The target is an HTH MarR-type domain-containing protein from the bacterial candidate phyla, shown here as what may be a single domain: MEFILQHKSDALLRDSLGVGFGQVQIMQALHRSVPLSQRTVASKLYQTEANVSRQLQLLKKKGLVSITRNRKDKRLRETALTAKGQKVFQKCEKILSAQHKELLKLLDDREVKAFDRAVSHLLKAL

The starting binder is a nanobody (VHH): EVQLVESGGGLVQAGGSLRLFCAASGFTVSDYQTAWLRQAPGKRREWVALIYRLGDTDYADSVKDRFTISRDNAKNTVSLQMNSLKPEDTAIYFCARLSLGGGVLWGQGTQVTVSS

Predicted starting complex, target first:
């Protein structure tokens, strides 16, 4: 279930906006956040720092994130959405929200409850 | 614009109460599972409370019976009533939207400080 949903979301986002689902998840973590380290982004997404670093470089090449030095320790690097990144993020969210509503029409209450329970178990394993 | 905005944080004495709000814009809050998480200085972020799409709730053991999560569909908000507060409840509190295939949308967080 979740893999199929993520694959469909990835295809829609790539076709419409040229970004992948994993890249949008990083933008969701950065949205309305203070600048974040790669470690913090990886922690928010339950991903490895190596994978997050790769995706942040791809987003930087697209002009969607900036990587800046920490004001107190210039050896530390932090990421944030650019103005372009914020605009692309909002378009991605509209697509994802529409997909979410369509998926809700396909699932009965038992199925939605089972999915919500599975997600909550993963979140609680923090 | 799609966003979550937390409010209601502040300084409160131990034993006191505080109510946090998470206002959603650009989507209907009742279409999603919503969580409150918190992060104390130097500690890992931890989940606090969940409200499922269908309205049932769940709590971390450390806050059970003291905190209550609820949703107001008319105002498009989720709130966290925090009673019997302890100094160890001091943290930045975040609301998060969990979706069926869209990952997690985070708010900026609101500071809660509980003094002795």
């Amino acid at each position: 279930m979740e893999f199929i949903l993520q694959h469909k979301s990835d295809a829609l986002l790539r076709d419409s906006l040229g970004v992948g689902f994993g890249q949008v998840q990083i933008m969701q973590a950065l949205h309305r956040s203070v600048p974040l380290s790669q470690r913090t982004v990886a922690s928010k997404l339950y991903q490895t720092e190596a994978n997050v670093s790769r995706q942040l470089q791809l987003l930087k090449k697209k002009g969607l994130v900036s990587i800046t030095r920490n004001r107190k320790d210039k050896r530390l690097r932090e990421t944030a959405l650019t103005a372009k990144g914020q605009k692309v993020f909002q378009k991605c969210e509209k697509i994802l929200s529409a997909q979410h509503k369509e998926l809700l029409k396909l699932l009965d209450d038992r199925e939605v409850k089972a999915f919500d329970r599975a997600v909550s178990h993963l979140l609680k394993a923090l | 614009e799609v966003q979550l905005v937390e409010s209601g944080g502040g300084l409160v004495q131990a034993g006191g109460s505080l109510r946090l709000f998470c206002a959603a814009s650009g989507f209907t809050v009742s279409d999603y599972q919503t969580a409150w998480l918190r992060q104390a200085p130097g500690k890992r972020r931890e989940w606090v409370a969940l409200i499922y799409r269908l309205g049932d709730t769940d709590y971390a053991d450390s806050v059970k019976d003291r905190f209550t999560i609820s949703r107001d569909n008319a105002k498009n908000t989720v709130s966290l009533q925090m009673n019997s507060l302890k100094p160890e409840d001091t943290a930045i509190y975040f609301c998060a939207r969990l979706s069926l295939g869209g990952g997690v949308l985070w708010g900026q967080g609101t500071q809660v400080t509980v003094s002795s």

The site is mostly helical. At the outset, the nanobody's CDR loops lie along the target's C-terminal stretch, around H100, L104, F115, D116 and V119, while its framework reaches target residues such as K44, Q86 and Q90. Numbering runs sequentially along each chain and follows no antibody scheme. All structures and outcomes here come from computer prediction, and none has been confirmed by experiment. Each round makes one substitution in the incumbent, the best design so far, and is judged against it.

Problem: In CDR3, the binder's G101 only grazes target L5, Q6, S9 and F21. What does G101I do?

Solution: It gives a better predicted binder and becomes the incumbent. The isoleucine packs against target L96, Q99 and L103, and the binder's S99 gains a hydrogen bond to target H100. A branched hydrocarbon side chain probably covers greasy helix surface that glycine leaves bare.

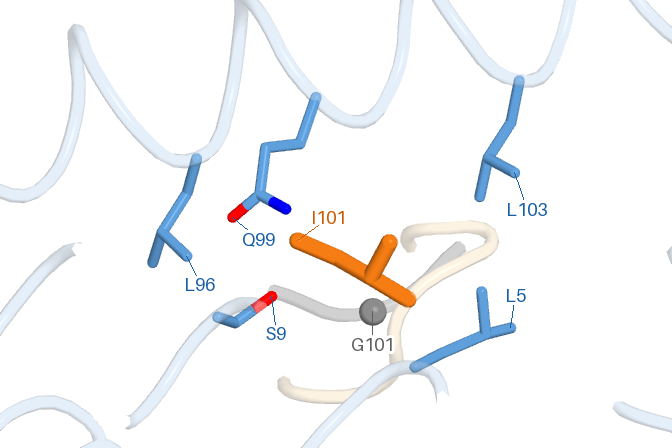
G101I beside target L5, S9, L96, Q99 and L103, with the old side chain in gray, the new one in orange and target residues in blue. Dashes in these pictures mark polar contacts in a single prediction; the text follows the consensus of the predictions, so the two can differ.

Problem: The binder's D58, in CDR2, forms a salt bridge with target K124. How does D58P fare?

Solution: The calculation rates the two about equally, so the incumbent stays. Proline makes no lasting contact with the target, though the binder's L100 picks up target L107. The salt bridge seems to contribute little, as is common for charge pairs exposed to water.

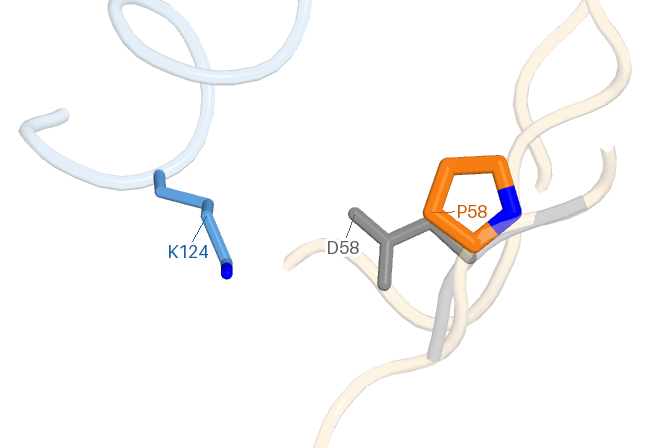
D58P with target K124.

Problem: In CDR3, the binder's S99 hydrogen-bonds to target H100. What happens with S99R?

Solution: The modelled interface deteriorates sharply. Arginine forms a salt bridge with target E93 and rests on target L96 and H100, while the binder's D31 loses target L104. The new contacts look attractive and do not explain so large a drop. Possibly the long side chain crowds the loop, or competes with the binder's R97, which pairs with E93 in the starting design.

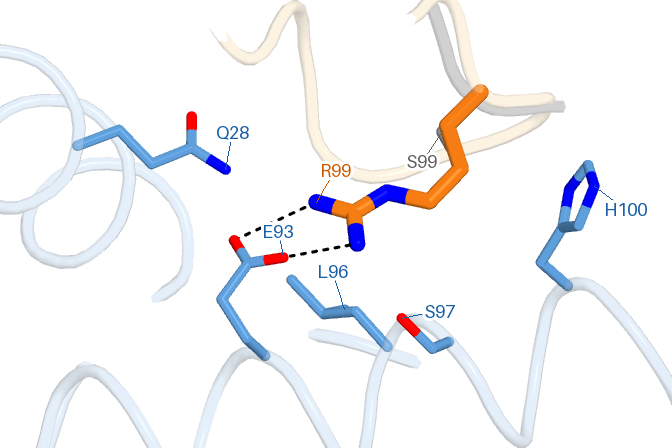
S99R among target Q28, E93, L96, S97 and H100.

Problem: The binder's Y32, in CDR1, packs against target H100 and hydrogen-bonds to target S97. What is the effect of Y32P?

Solution: It is strongly disfavored by the calculation. The prediction does not settle on a reliable binding arrangement, so any explanation is tentative. Proline removes the aromatic ring and its hydroxyl, and it may also bend CDR1 out of shape.

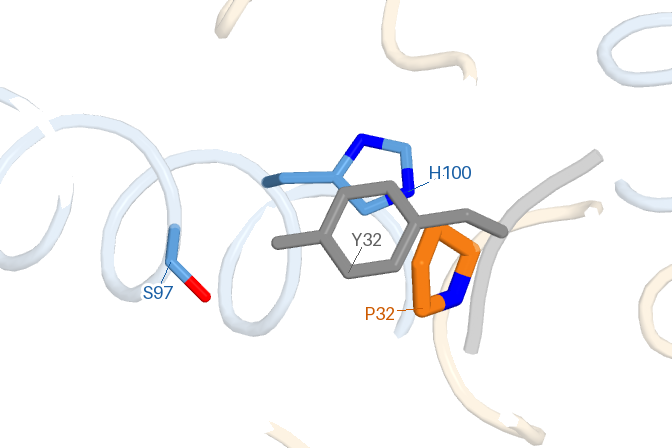
Y32P with target S97 and H100.

Problem: In CDR3, the binder's L100 sits against target H100, L103, L104 and F115, and its backbone hydrogen-bonds to that histidine. How does L100R compare?

Solution: It is a poorer predicted binder. Arginine touches target E2, F115 and V119, with a salt bridge to E2 and a backbone hydrogen bond to target Q6, but gives up H100, L103 and L104. The new charge pair apparently cannot make up for taking leucine out of a largely hydrophobic patch.

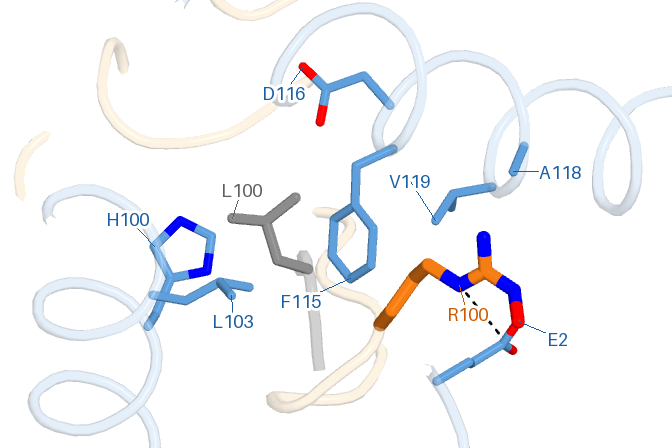
L100R among target E2, H100, L103, F115, D116, A118 and V119.

Problem: The binder's S99 still has its hydrogen bond to target H100. What comes of S99P?

Solution: The calculation disfavors it. Proline only brushes target F115 and V119. The serine's hydrogen bond is gone, as is the one from the backbone of the binder's L100 to target H100. Since arginine also does worse here, a small, adaptable residue may be what lets this loop settle against the histidine.

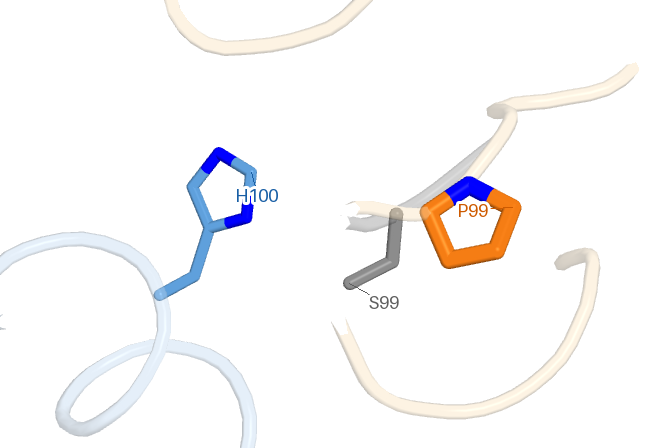
S99P with target H100.

Problem: The binder's L50, in CDR2, rests on target S120. Where does L50G leave the design?

Solution: The modelled interface is essentially unchanged in quality, and the incumbent is kept. Glycine has no stable contact, and the binder's Y52 loses its hydrogen bond to target S120. Meanwhile, the binder's W47 reaches target L123 and its L100 reaches target L107. Those gains may offset the losses, or the leucine may simply matter little in this design.

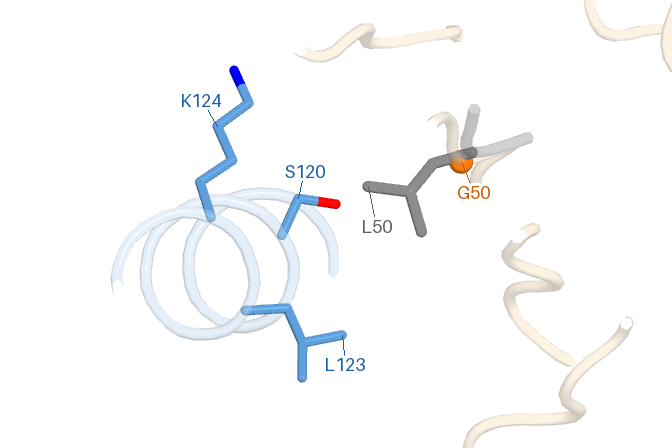
L50G near target S120, L123 and K124.

Problem: In CDR3, the binder's G102 makes only glancing contact with target Q6 and F21. What does G102E bring?

Solution: The modelled interface deteriorates. Glutamate lies against target L96 and H100 and hydrogen-bonds to the histidine, while its backbone bonds to target Q25. Farther away, the binder's E1 and V2 let go of target Q90, and its R45 leaves target K44. Making room for a side chain here seems to shift the nanobody at the expense of other contacts.

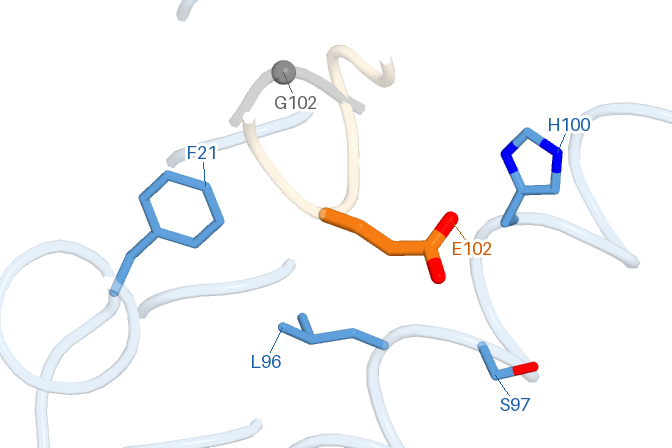
G102E near target F21, L96, S97 and H100, with the old binder laid onto the new pose.

Problem: The binder's R53, in CDR2, packs against target L104 and V112. How does the design respond to R53V?

Solution: The substitution is favored by the calculation and joins G101I in the incumbent. Valine keeps target V112, touches target D116 and hydrogen-bonds to it through the backbone, although the binder's L50 slips off target S120. The arginine is mainly supplying nonpolar contact, which a compact valine can plausibly provide without the cost of confining a long, charged chain.

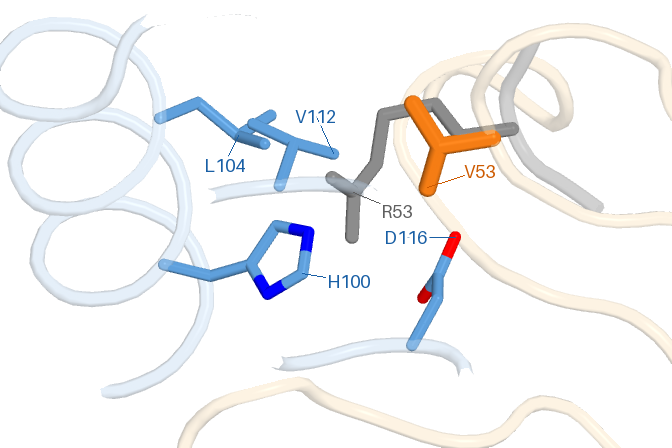
R53V among target H100, L104, V112 and D116.

Problem: The binder's G102 now skims target E2, Q6 and F21. What happens with G102L?

Solution: The result is a poorer predicted binder. Leucine packs on target L96, S97 and H100, with backbone hydrogen bonds to target Q25 and Q28. However, the backbone of the binder's L100 loses its bond to target H100, and the binder's R45 loses its bond to target S43. With charged and hydrophobic replacements both falling short, glycine's small size or backbone freedom is probably what counts.

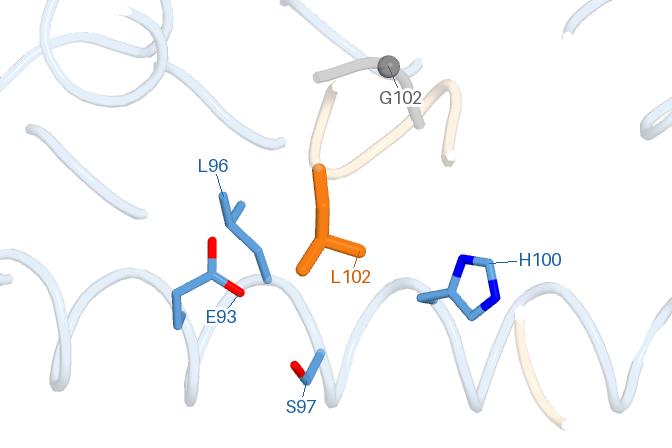
G102L near target E93, L96, S97 and H100, with the old binder laid onto the new pose.

Problem: In CDR1, the binder's Q33 lies against target D116 and hydrogen-bonds to its side chain and backbone. What is the effect of Q33W?

Solution: The modelled interface improves, and Q33W is carried forward. Tryptophan keeps a hydrogen bond to target D116 and packs against target F115 and V119. The binder's A35 gains target L123 and its L50 regains target S120, while its Y52 leaves S120 and its V53 loses the backbone bond to D116. The indole ring likely suits this spot because it offers a broad nonpolar face along with an NH that can donate to aspartate.

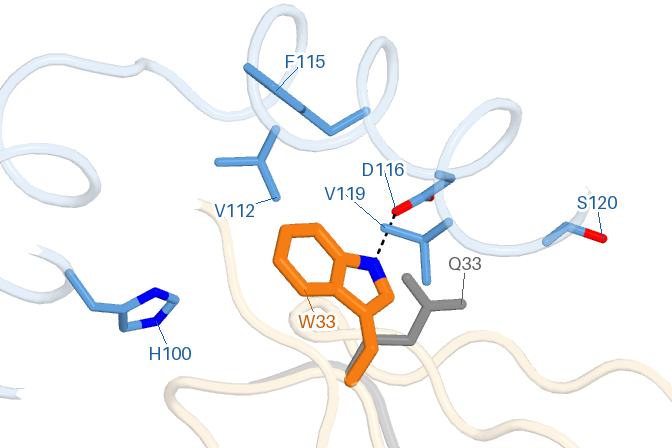
Q33W among target H100, V112, F115, D116, V119 and S120.

Problem: The binder's Y52, in CDR2, now packs against target D116. How does Y52W fare?

Solution: It is a much poorer predicted binder. The larger ring touches target D116 and S120, but the binder's A35 and L37 both lose target L123, and its D31 loses target L104. The changed shape may disturb how the surrounding surface seats on the helix.

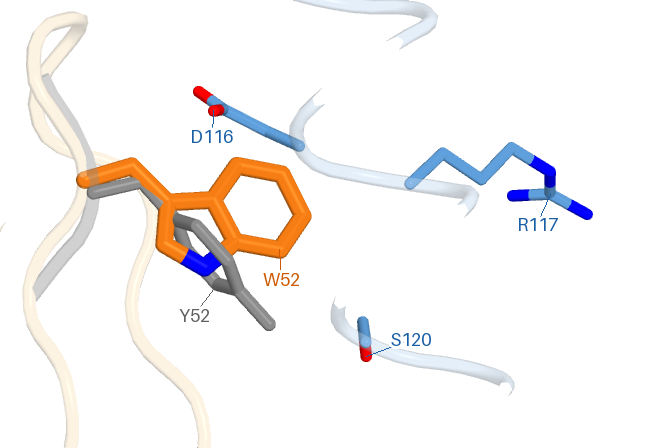
Y52W near target D116, R117 and S120.

Problem: Starting again from the binder's Y52 against target D116, what does Y52L do?

Solution: The calculation disfavors it, though less heavily than the tryptophan. Leucine still touches target D116, and the binder's D58 gains a hydrogen bond to target S120 and a salt bridge with target K124. Yet the binder's A35 and L37 again come away from target L123. A larger and a smaller residue share this loss, which suggests that tyrosine's particular shape supports packing beyond its own contact.

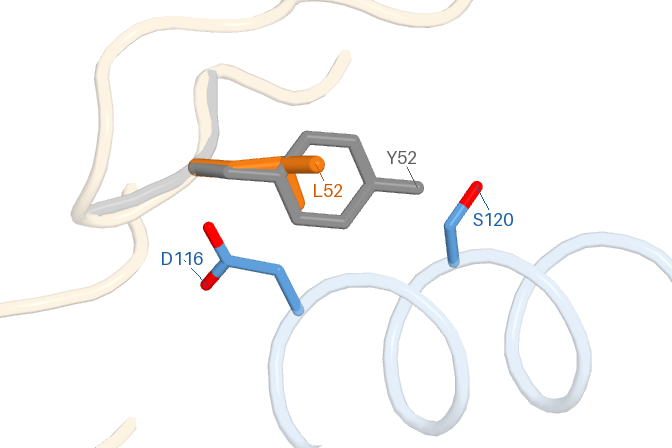
Y52L with target D116 and S120.

Problem: In the current incumbent, the binder's Y32 rests on target H100. What comes of Y32I?

Solution: The modelled interface deteriorates badly. Isoleucine also contacts the histidine, but the binder's L37 moves from target L123 to L126, and its R45 loses its hydrogen bonds to target S43. Taken with the proline result, this hints that the flat aromatic ring matters, either against H100 or in shaping CDR1.

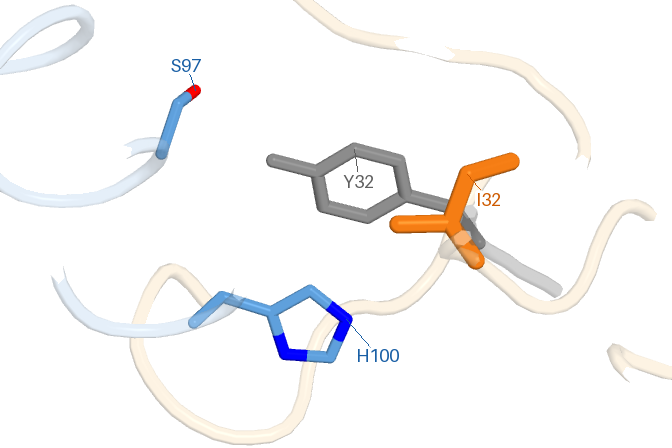
Y32I with target S97 and H100.

Problem: In CDR3, the binder's G103 has only faint contact with target F21, Q25 and Q28. How does G103I compare?

Solution: The calculation strongly disfavors it. Isoleucine packs on target F21, V24 and Q25, while the binder's L105 loses target F89 and its R45 no longer bonds to target S43. A bulky, branched residue probably strains or displaces the loop here, even though the same exchange is favored at position 101.

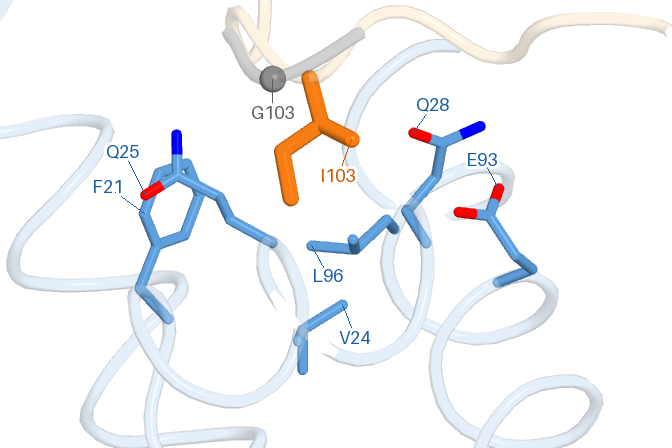
G103I among target F21, V24, Q25, Q28, E93 and L96.

Problem: The binder's W33, in CDR1, covers target F115 and V119 and hydrogen-bonds to target D116. What happens with W33E?

Solution: It makes a far poorer predicted binder. Glutamate gives up the ring's packing and puts a negative charge close to target D116, and the binder's A35 and L37 lose target L123. Repulsion and lost hydrophobic contact likely both contribute. Glutamine and tryptophan can each donate a hydrogen bond to the aspartate, which charged glutamate cannot.

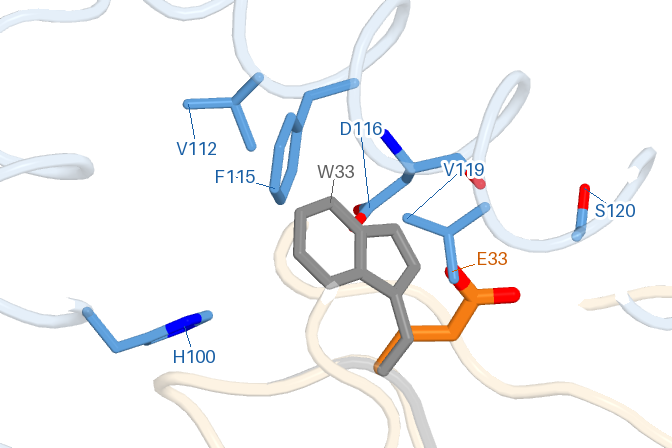
W33E among target H100, V112, F115, D116, V119 and S120.

The best design overall carries G101I, R53V and Q33W. It is a far better predicted binder than the starting nanobody, and its interface is modelled with confidence. Its sequence is: EVQLVESGGGLVQAGGSLRLFCAASGFTVSDYWTAWLRQAPGKRREWVALIYVLGDTDYADSVKDRFTISRDNAKNTVSLQMNSLKPEDTAIYFCARLSLIGGVLWGQGTQVTVSS

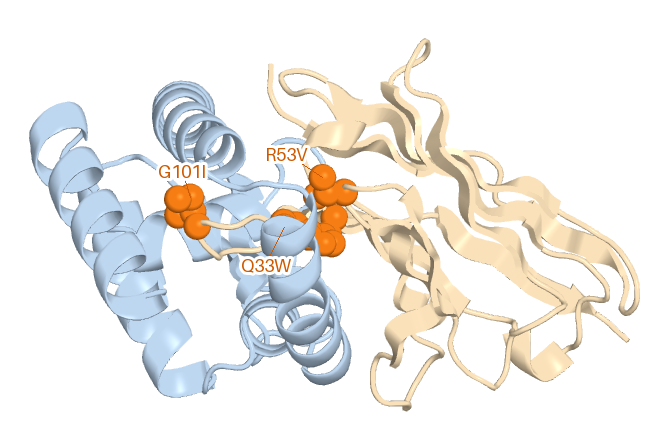
The whole final complex, with the target in pale blue, the binder in pale orange and the side chains that differ from the start as orange spheres.

For this target, the predictions favor hydrophobic contact along the C-terminal helical stretch, with well-placed hydrogen bonds alongside it. On the binder, that means tryptophan at 33 to cover target F115 and V119 and bond to D116, and a compact nonpolar residue at 53 against target V112. It also means leucine at 100 against target H100, L103, L104 and F115, and isoleucine at 101, which ends up against target F21, Q99 and H100. Tyrosine is preferred at binder positions 32 and 52, serine at 99 and glycine at 102 and 103, while 50 and 58 each tolerate the one replacement tried.

The calculations argue against an acidic side chain at binder position 33, a charge in place of the binder's L100, proline at 32 or 99, and added bulk at 99, 102 or 103. They also caution against judging a substitution by its own new contacts. Several disfavored designs gain locally while losing the backbone bond to target H100, the packing on target L123 or the framework's hold near target S43 and K44.